# Nanobody variants against a Bacteroidales ABC transporter protein

The target was a putative ABC transport system ATP-binding protein from Bacteroidales.

Target sequence: MIQFENLSVSYGDERVISNLSFIARKGDKVALSGPSGSGKSSILNLLMGFVYPFTGNVTVNGAVLNEQNINAIRQQISWLPQELSLKIDTVEELFYYPFTFKANRHLKPSSAEVKKLFDELLLDVSLLKKSLSEISGGQKQRVALASVLLLKKEILLLDEPTSALDAESRTAIINLIKRLDGVTVIASSHDEEWLAAMDTVINLKA

Starting nanobody, numbered sequentially: DVQLVESGGGLVQPGGSLRLSCAASESIQYVNGLAWYRQGPGEQRELVAVISIDGSTNYADSVKGRFTISRDNAKNMVYLLMSNLRPEDTAVYYCNRGGKEPWGQGTQVTVSS

The two are predicted to dock like this:
Amino acid sequence: MIQFENLSVSYGDERVISNLSFIARKGDKVALSGPSGSGKSSILNLLMGFVYPFTGNVTVNGAVLNEQNINAIRQQISWLPQELSLKIDTVEELFYYPFTFKANRHLKPSSAEVKKLFDELLLDVSLLKKSLSEISGGQKQRVALASVLLLKKEILLLDEPTSALDAESRTAIINLIKRLDGVTVIASSHDEEWLAAMDTVINLKA
Amino acid sequence: DVQLVESGGGLVQPGGSLRLSCAASESIQYVNGLAWYRQGPGEQRELVAVISIDGSTNYADSVKGRFTISRDNAKNMVYLLMSNLRPEDTAVYYCNRGGKEPWGQGTQVTVSS
């Protein structure tokens, strides 16, 4: 369970998030909606421990979000950021990147698991042998999503996960996310199909 | 939007000191939540130190007592003074505000004997 109680975040005279309260229960698929600059990414970044100072209270499975608990909280989270600006050269490096972290090394998937998920994401596993310059932005986005899904953490944070995708790929991903049993998902999106498919939509308009 | 550029990284021996600099493209006088982050080998990016508009600071437990964040509003600079450096402080260090994308190129700090 992830609980936000009167969360506010300000950057100087600009209040990015104002008195936000909501609960994401285990297995809930929550969408964050709103225009660019409305605080969608800031909520995800806050859960990753990147946002200070803030007012209000945020808890993750009973642990208060603060400097003492943040490492334990992040171990429960698979996070796909909006920007995939990584200094890596190959698709294999991109895909295995989250598994190079000490906390995640034991989670490395089998070849069968990788093949199954790539098929569900409309990807050919042969892409793993290619350089990043040889694949499309949409393929890159789906490869990155595949890696964080295979971490199989209790909480999945997705920042604009379908932004580079065509309609067929977007629908495949939406259906996959809906099928995740027991996984709490918080995703930012401008996509109307995504918003319509989620259990709860939190509108972050001013 | 304020652009932030990191510098001052390098190779240093254990127990040594280093000062990182973060140059802002615009005035930081009214900017809150300026911070240093780092990503070490095999680690996720983490918050290291944050400085608020009123000068108050907060630090990750792993660096408390060893690192000092400061700001110079007149020069549009944020600094991280790192002392008593340890091998586990080896990382690319980033200056940012609240994790807002895009991140800078970062500056490499290597603590090695």

All structures and binding effects described here were computed rather than measured.

## 1. Gly33 to Met, Arg97 to Phe, Gly98 to Val

In the starting nanobody, the first parent, Gly33 grazed target Tyr52 and Pro53, Arg97 rested against target Tyr11, and the Gly98 backbone hydrogen-bonded to target Asn45. This variant was predicted to bind far worse and was dropped. No reliable pose emerged, possibly because the glycine sites lacked room for side chains.

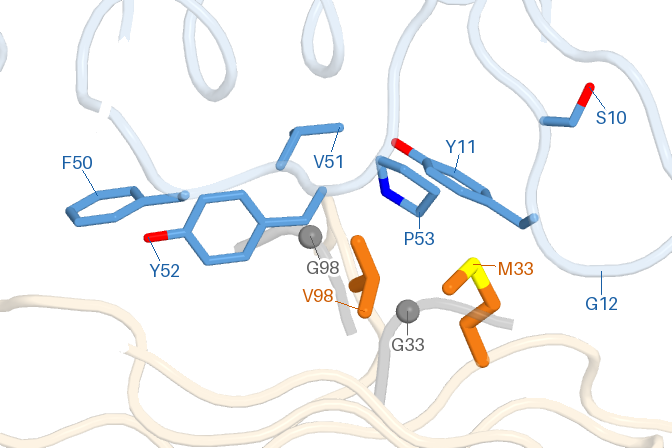
Gly98 to Val and Gly33 to Met near target Tyr11, Phe50 and Tyr52, with old side chains gray, new ones orange and target residues blue. Here and below, any dashes link polar atoms that lie close in one sampled model; only those that persist from model to model count as bonds in the text.

## 2. Gly99 to Ile, Lys100 to Gln, Pro102 to Arg

In the binder's CDR3 loop, the Gly99 backbone hydrogen-bonded to target Asn45, while Lys100 and Pro102 brushed target Asn45 and Glu83, respectively. Predicted affinity fell far below that of the parent, which was kept. The variant could not be placed confidently; replacing both a flexible glycine and a rigid proline may have reshaped the loop.

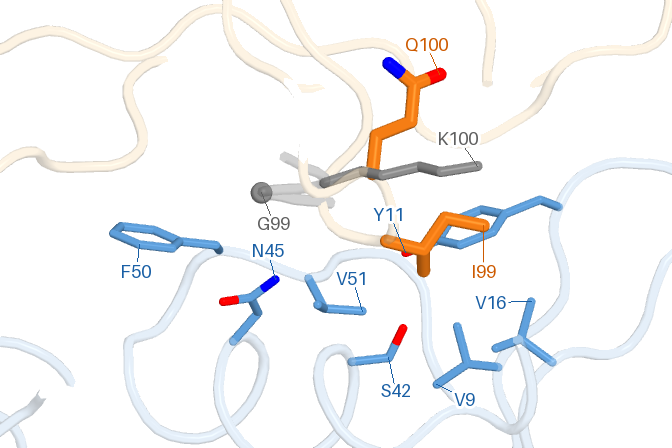
Gly99 to Ile and Lys100 to Gln, overlaid on the parent's pose, near target Tyr11 and Asn45.

## 3. Gly33 to Leu, Gly98 to Ala

Binder Gly33, in CDR1, lay beside target Tyr52 and Pro53, and Gly98 bonded to target Asn45. Modelled engagement faded sharply, and the variant was discarded. It had no dependable pose. Alanine adds only a methyl group, but its effect could not be separated from the leucine's.

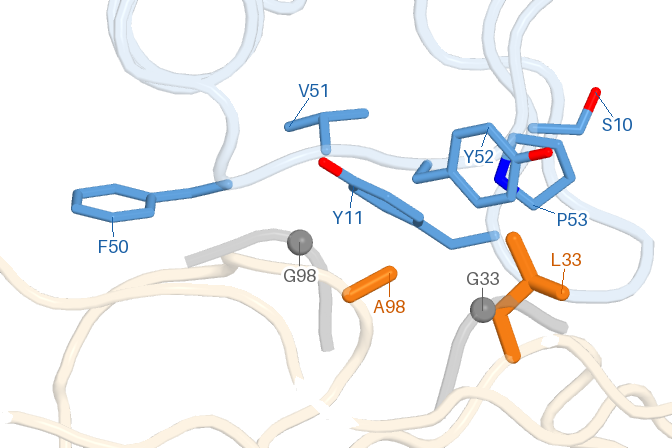
Gly98 to Ala and Gly33 to Leu near target Tyr11, Phe50 and Tyr52.

## 4. Arg97 to Val, Pro102 to Asn

Binder Arg97 leaned on target Tyr11, and Pro102 skimmed target Glu83. The computed interface was far worse, so the parent stayed. No convincing pose was found even with the glycines intact, suggesting that arginine's reach or proline's rigidity also mattered.

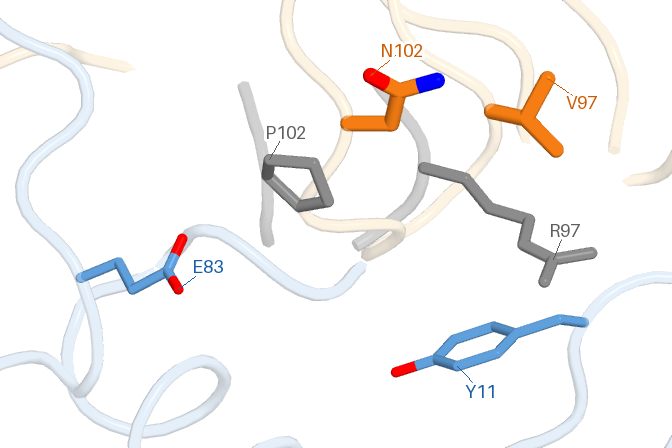
Arg97 to Val and Pro102 to Asn with target Tyr11 and Glu83.

## 5. Gly98 to Arg, Gly99 to Asp

Both binder glycines held target Asn45 through backbone hydrogen bonds. Predicted affinity diminished, and neither substitution was kept. The nanobody adopted another pose, where Arg98 hydrogen-bonded to the backbone of target Ala196 and Met198, and Asp99 had no stable partner. These bonds apparently did not compensate for leaving the original arrangement.

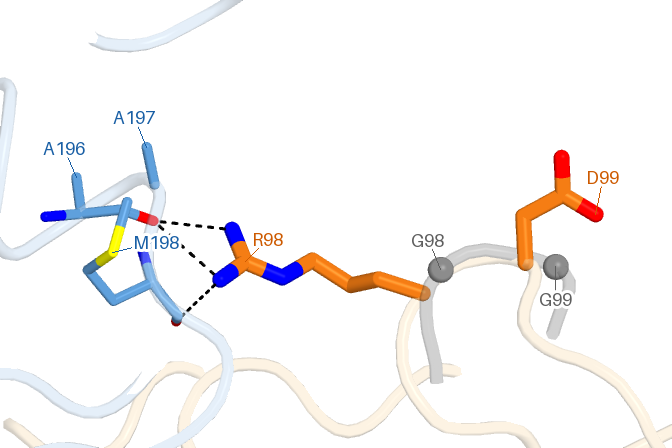
Gly98 to Arg and Gly99 to Asp near target Ala196 and Met198, with the parent overlaid on the new pose.

## 6. Arg97 to Tyr, Gly98 to Lys, Pro102 to Gly

These CDR3 residues contacted target Tyr11, Asn45 and, faintly, Glu83, respectively. Engagement was expected to weaken greatly, and the parent remained. The pose was uncertain, perhaps because moving the glycine changed where the loop could bend.

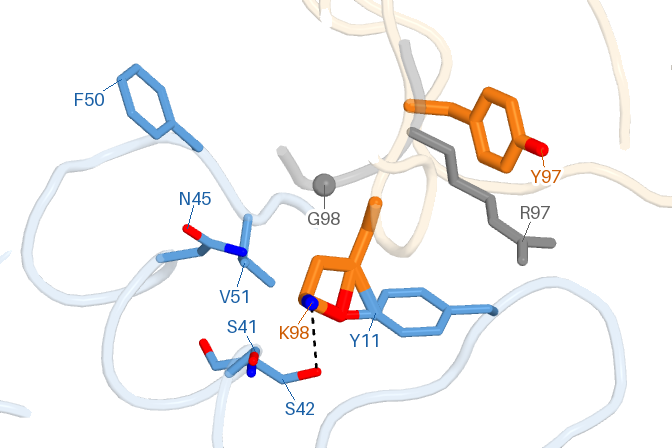
Gly98 to Lys and Arg97 to Tyr near target Tyr11, Asn45 and Phe50.

## 7. Ser52 to Lys, Gly98 to Asn

Binder Ser52, in CDR2, lightly touched target Pro53, and Gly98 bonded to target Asn45. The variant was predicted to bind worse and was set aside. In its altered pose, Lys52 hydrogen-bonded to the backbone of target Ala196, and Asn98 grazed target Asp199. Losing Gly98 may again have disfavored the original fit.

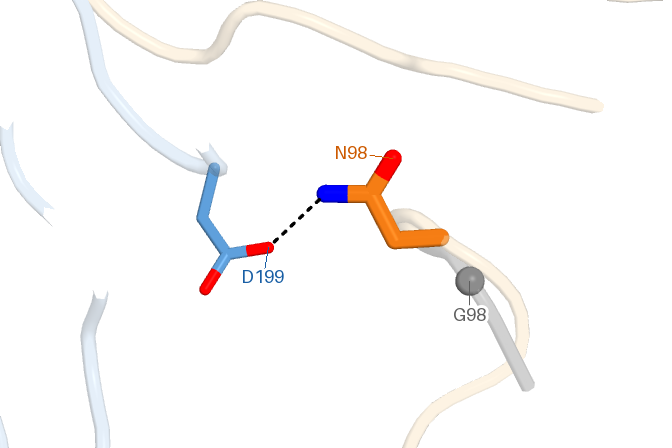
Gly98 to Asn near target Asp199, with the parent overlaid on the new pose.

## 8. Tyr30 to Arg, Val50 to Tyr, Lys100 to Glu

Binder Tyr30 skimmed target Tyr11, Gly12 and Asp13, Val50 sat against target Tyr52, and Lys100 brushed target Asn45. Predicted affinity improved, and this variant became the parent.

Arg30 formed a salt bridge with target Asp13, Tyr50 covered both target Tyr52 and Pro53, and Glu100 only grazed target Tyr11 and Asn45. Binder Asp61 also came near the like-charged target Glu67. The broader aromatic packing or the new charge pair could explain the gain, but neither was tested alone.

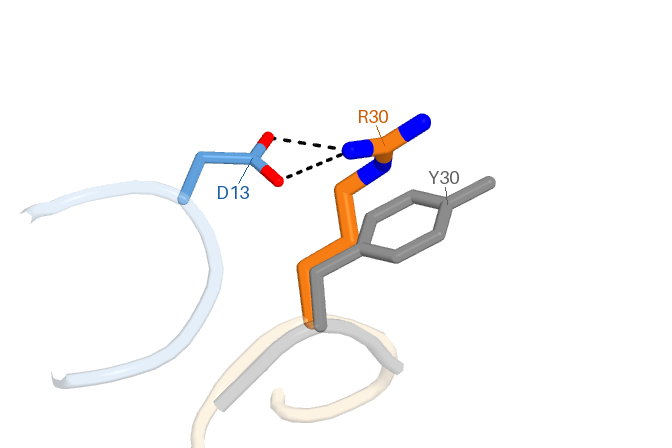
Tyr30 to Arg with target Asp13.

## 9. Gly33 to Val, Arg97 to Val

Binder Gly33 bordered target Tyr52 and Pro53, while Arg97 lay against target Tyr11. Computed engagement dropped steeply, leaving the parent in place. No pose was trustworthy. Branched valine may have been too bulky at one site, too short at the other, or both.

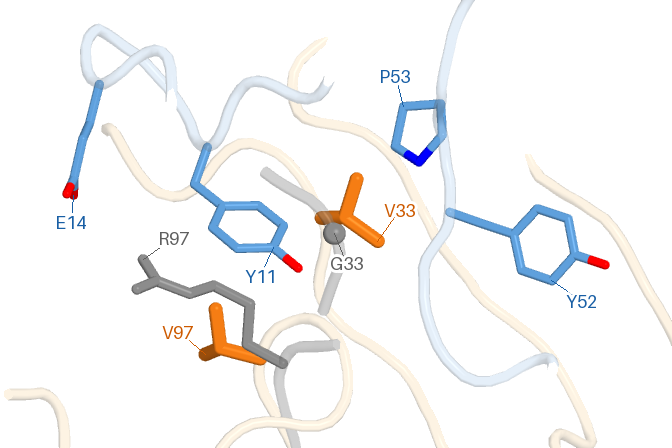
Gly33 to Val and Arg97 to Val, overlaid on the parent's pose, near target Tyr11, Glu14 and Tyr52.

## 10. Gly33 to Arg, Gly99 to Asp

Binder Gly33 just reached target Tyr52 and Pro53, and Gly99 bonded to target Asn45. Modelled binding was far worse, and the variant was dropped. It lacked a clear pose, plausibly because charged side chains are costly to bury where glycines had approached the target.

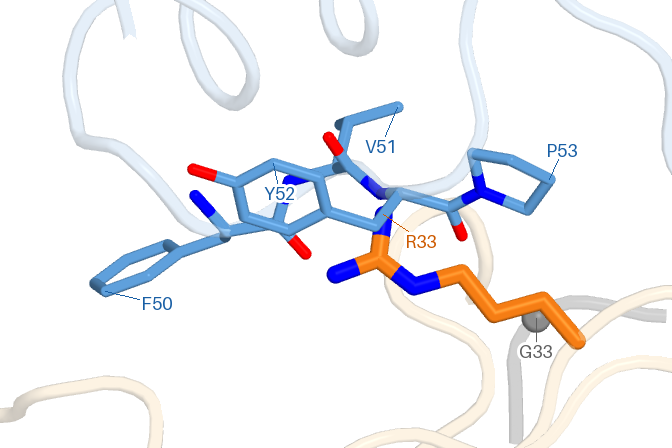
Gly33 to Arg, overlaid on the parent's pose, near target Phe50, Tyr52 and Pro53.

## 11. Arg30 to Tyr, Gly33 to Arg, Gly98 to Asn

Binder Arg30 paired with target Asp13, Gly33 brushed target Tyr52 and Pro53, and Gly98 bonded to target Asn45. Expected affinity diminished greatly, so the parent stood. No reliable placement emerged. Since Tyr30 had been tolerated in the starting design, the glycine substitutions were the likelier cause.

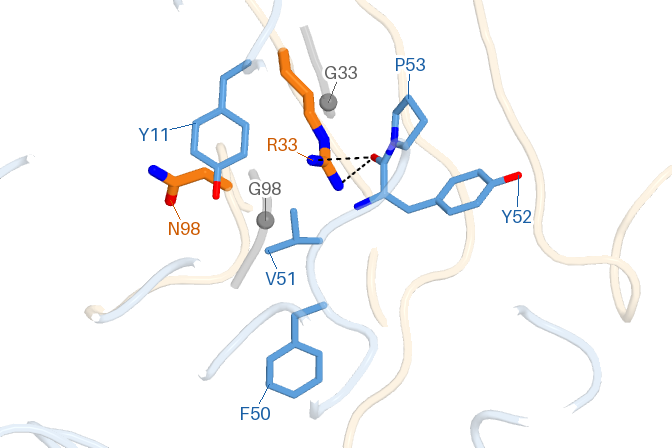
Gly98 to Asn and Gly33 to Arg near target Tyr11, Phe50 and Tyr52.

## 12. Asn32 to Ser, Gly33 to Ala, Arg97 to Leu

Binder Asn32 and Arg97 both pressed against target Tyr11. Asn32 also met target Pro53, and Gly33 grazed target Tyr52 and Pro53. Predicted engagement faded severely, and the variant was discarded. Its pose was unresolved; shorter side chains may have loosened the hold on target Tyr11, or even alanine may have crowded position 33.

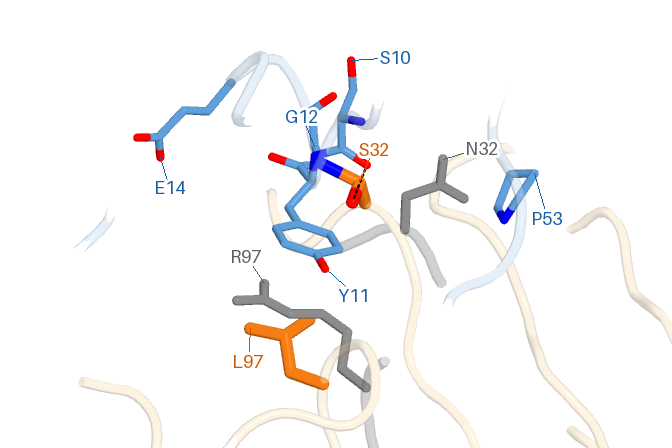
Asn32 to Ser and Arg97 to Leu near target Tyr11, Glu14 and Pro53.

## 13. Asn32 to Thr, Gly33 to Ile

Binder Asn32 rested on target Tyr11 and Pro53, with Gly33 skirting target Tyr52 and Pro53. This variant was computed to bind far worse and was not kept. It had no credible pose although CDR3 was unchanged, suggesting that this part of CDR1 was sensitive in itself.

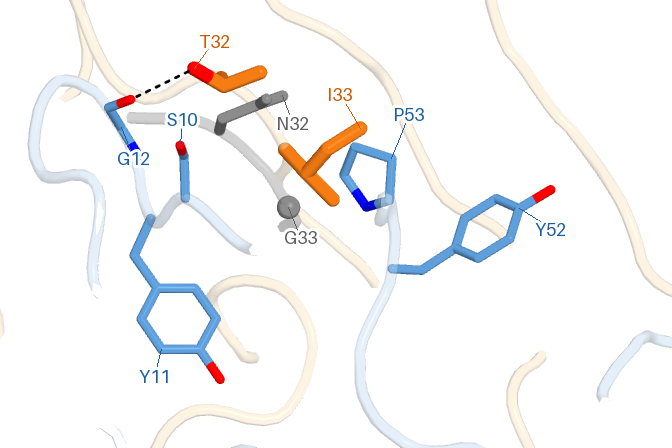
Asn32 to Thr and Gly33 to Ile near target Tyr11, Tyr52 and Pro53.

## 14. Arg30 to Ile, Asn58 to His

Binder Arg30 made the salt bridge to target Asp13, and Asn58, in CDR2, hydrogen-bonded to target Glu67. Predicted affinity improved, making this variant the parent.

Ile30 had no lasting target contact, while His58 lay against target Tyr52. Elsewhere, binder Arg45 gained packing against target Phe50, and Asp61 gained packing and a backbone hydrogen bond with target Glu67. Binder Asn32 lost its contact with target Pro53, and Lys64 its salt bridge to target Glu67. Another ring against target Tyr52 may have helped, though neither substitution was isolated. The Arg30 salt bridge appeared dispensable.

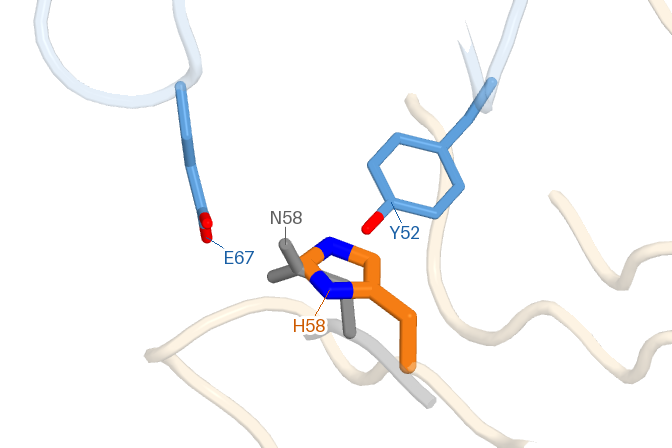
Asn58 to His with target Tyr52 and Glu67.

## 15. His58 to Phe, Gly98 to Val

Binder His58 leaned on target Tyr52, and Gly98 bonded to target Asn45. Modelled engagement weakened greatly, and the parent was retained. No dependable pose remained. Phenylalanine preserved a ring, so the lost glycine seemed the likelier cause.

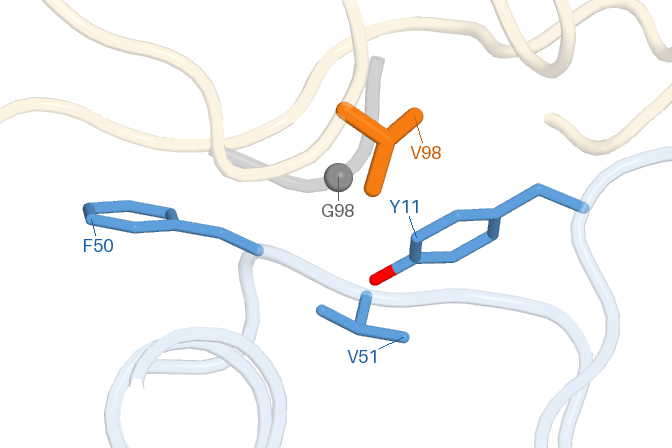
Gly98 to Val near target Tyr11, Phe50 and Val51.

## 16. His58 to Phe, Gly99 to Ser

Binder His58 contacted target Tyr52, and the Gly99 backbone held target Asn45. The predicted interface was far worse, and the variant was dropped. It could not be positioned reliably. Position 99 may need a backbone shape that favors glycine, although Phe58, shared with the previous variant, could also have been responsible.

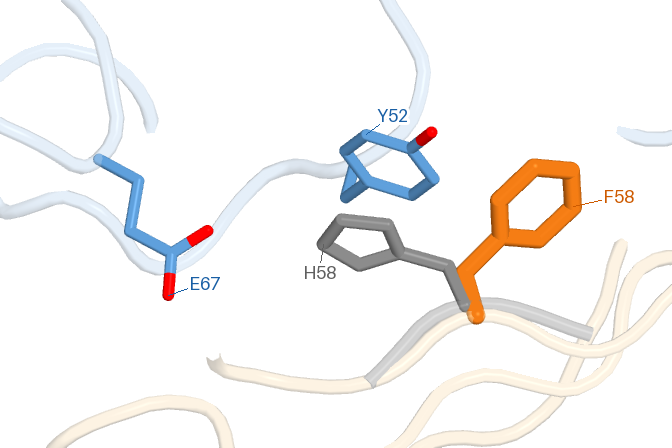
His58 to Phe, overlaid on the parent's pose, near target Tyr52 and Glu67.

## 17. Gly33 to Phe, His58 to Asp

In this parent, Gly33 grazed target Tyr11, and His58 rested on target Tyr52. Computed affinity fell sharply, so the parent stayed. No clear pose emerged. Phe33 may have clashed with the target, while Asp58 gave up ring packing and may have repelled target Glu67.

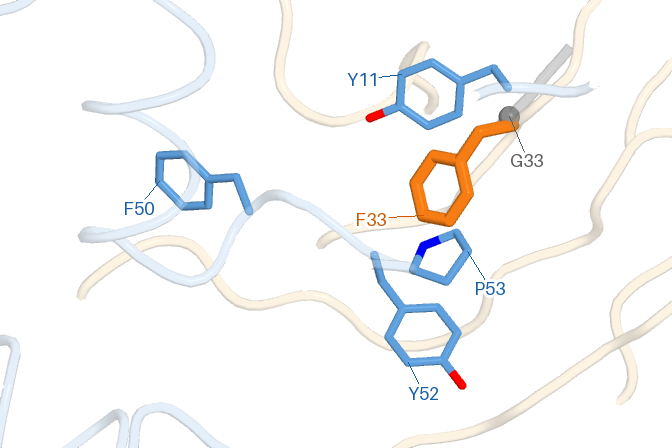
Gly33 to Phe, overlaid on the parent's pose, near target Tyr11, Phe50 and Tyr52.

## 18. Tyr59 to His, Gly99 to Arg

Binder Tyr59 only brushed target Glu67, whereas Gly99 hydrogen-bonded to target Asn45. Engagement was predicted to fade drastically, and the variant was discarded. Its pose was uncertain, more plausibly from the bulky Arg99 than from the peripheral His59.

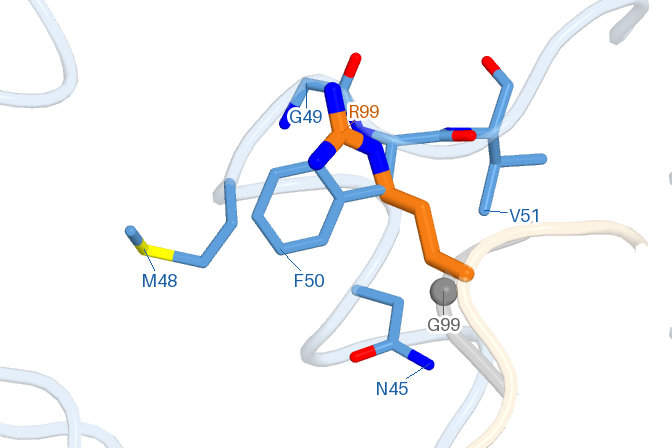
Gly99 to Arg, overlaid on the parent's pose, near target Asn45, Met48 and Phe50.

## Final design and what the target favored

Variant 14 was the best design, with a confidently modelled interface and far better predicted binding than the start. It carried Tyr30 to Ile, Val50 to Tyr, Asn58 to His and Lys100 to Glu.

Final sequence: DVQLVESGGGLVQPGGSLRLSCAASESIQIVNGLAWYRQGPGEQRELVAYISIDGSTHYADSVKGRFTISRDNAKNMVYLLMSNLRPEDTAVYYCNRGGEEPWGQGTQVTVSS

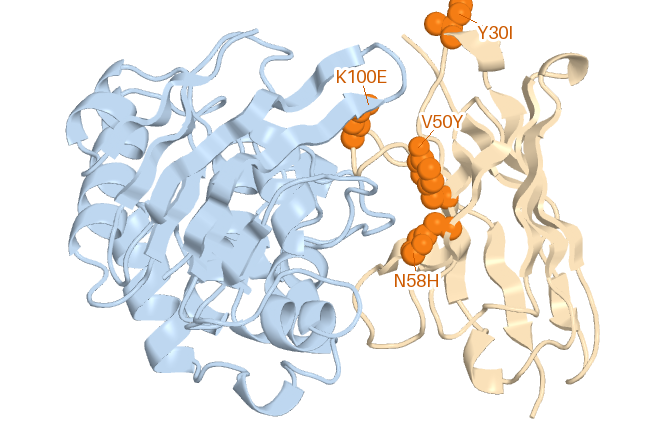
The final complex, with the target pale blue, the binder pale orange and side chains that differ from the start as orange spheres.

The predictions favored packing around the target's aromatic residues. Rings at binder positions 50 and 58, tyrosine and histidine, joined Leu47 against target Tyr52. Binder Asn32 and the long, positive Arg97 met target Tyr11, with Arg97 also forming a salt bridge to target Glu14.

The framework supplied much of the remaining interface but was never varied. Binder Tyr37, Arg45 and Trp103 surrounded target Phe50, while Gln39, Gly42, Glu43 and Gln44 engaged target Tyr97, Phe101 and Lys102.

Above all, the predictions favored keeping binder Gly33, Arg97, Gly98 and Gly99, the last two for backbone hydrogen bonds to target Asn45. Every variant that replaced any of these four fared worse, even with small side chains, although none was changed alone. Positions 30 and 100 tolerated very different chemistry. The favored approach was to add ring contacts from CDR2 while avoiding added bulk at the three glycines.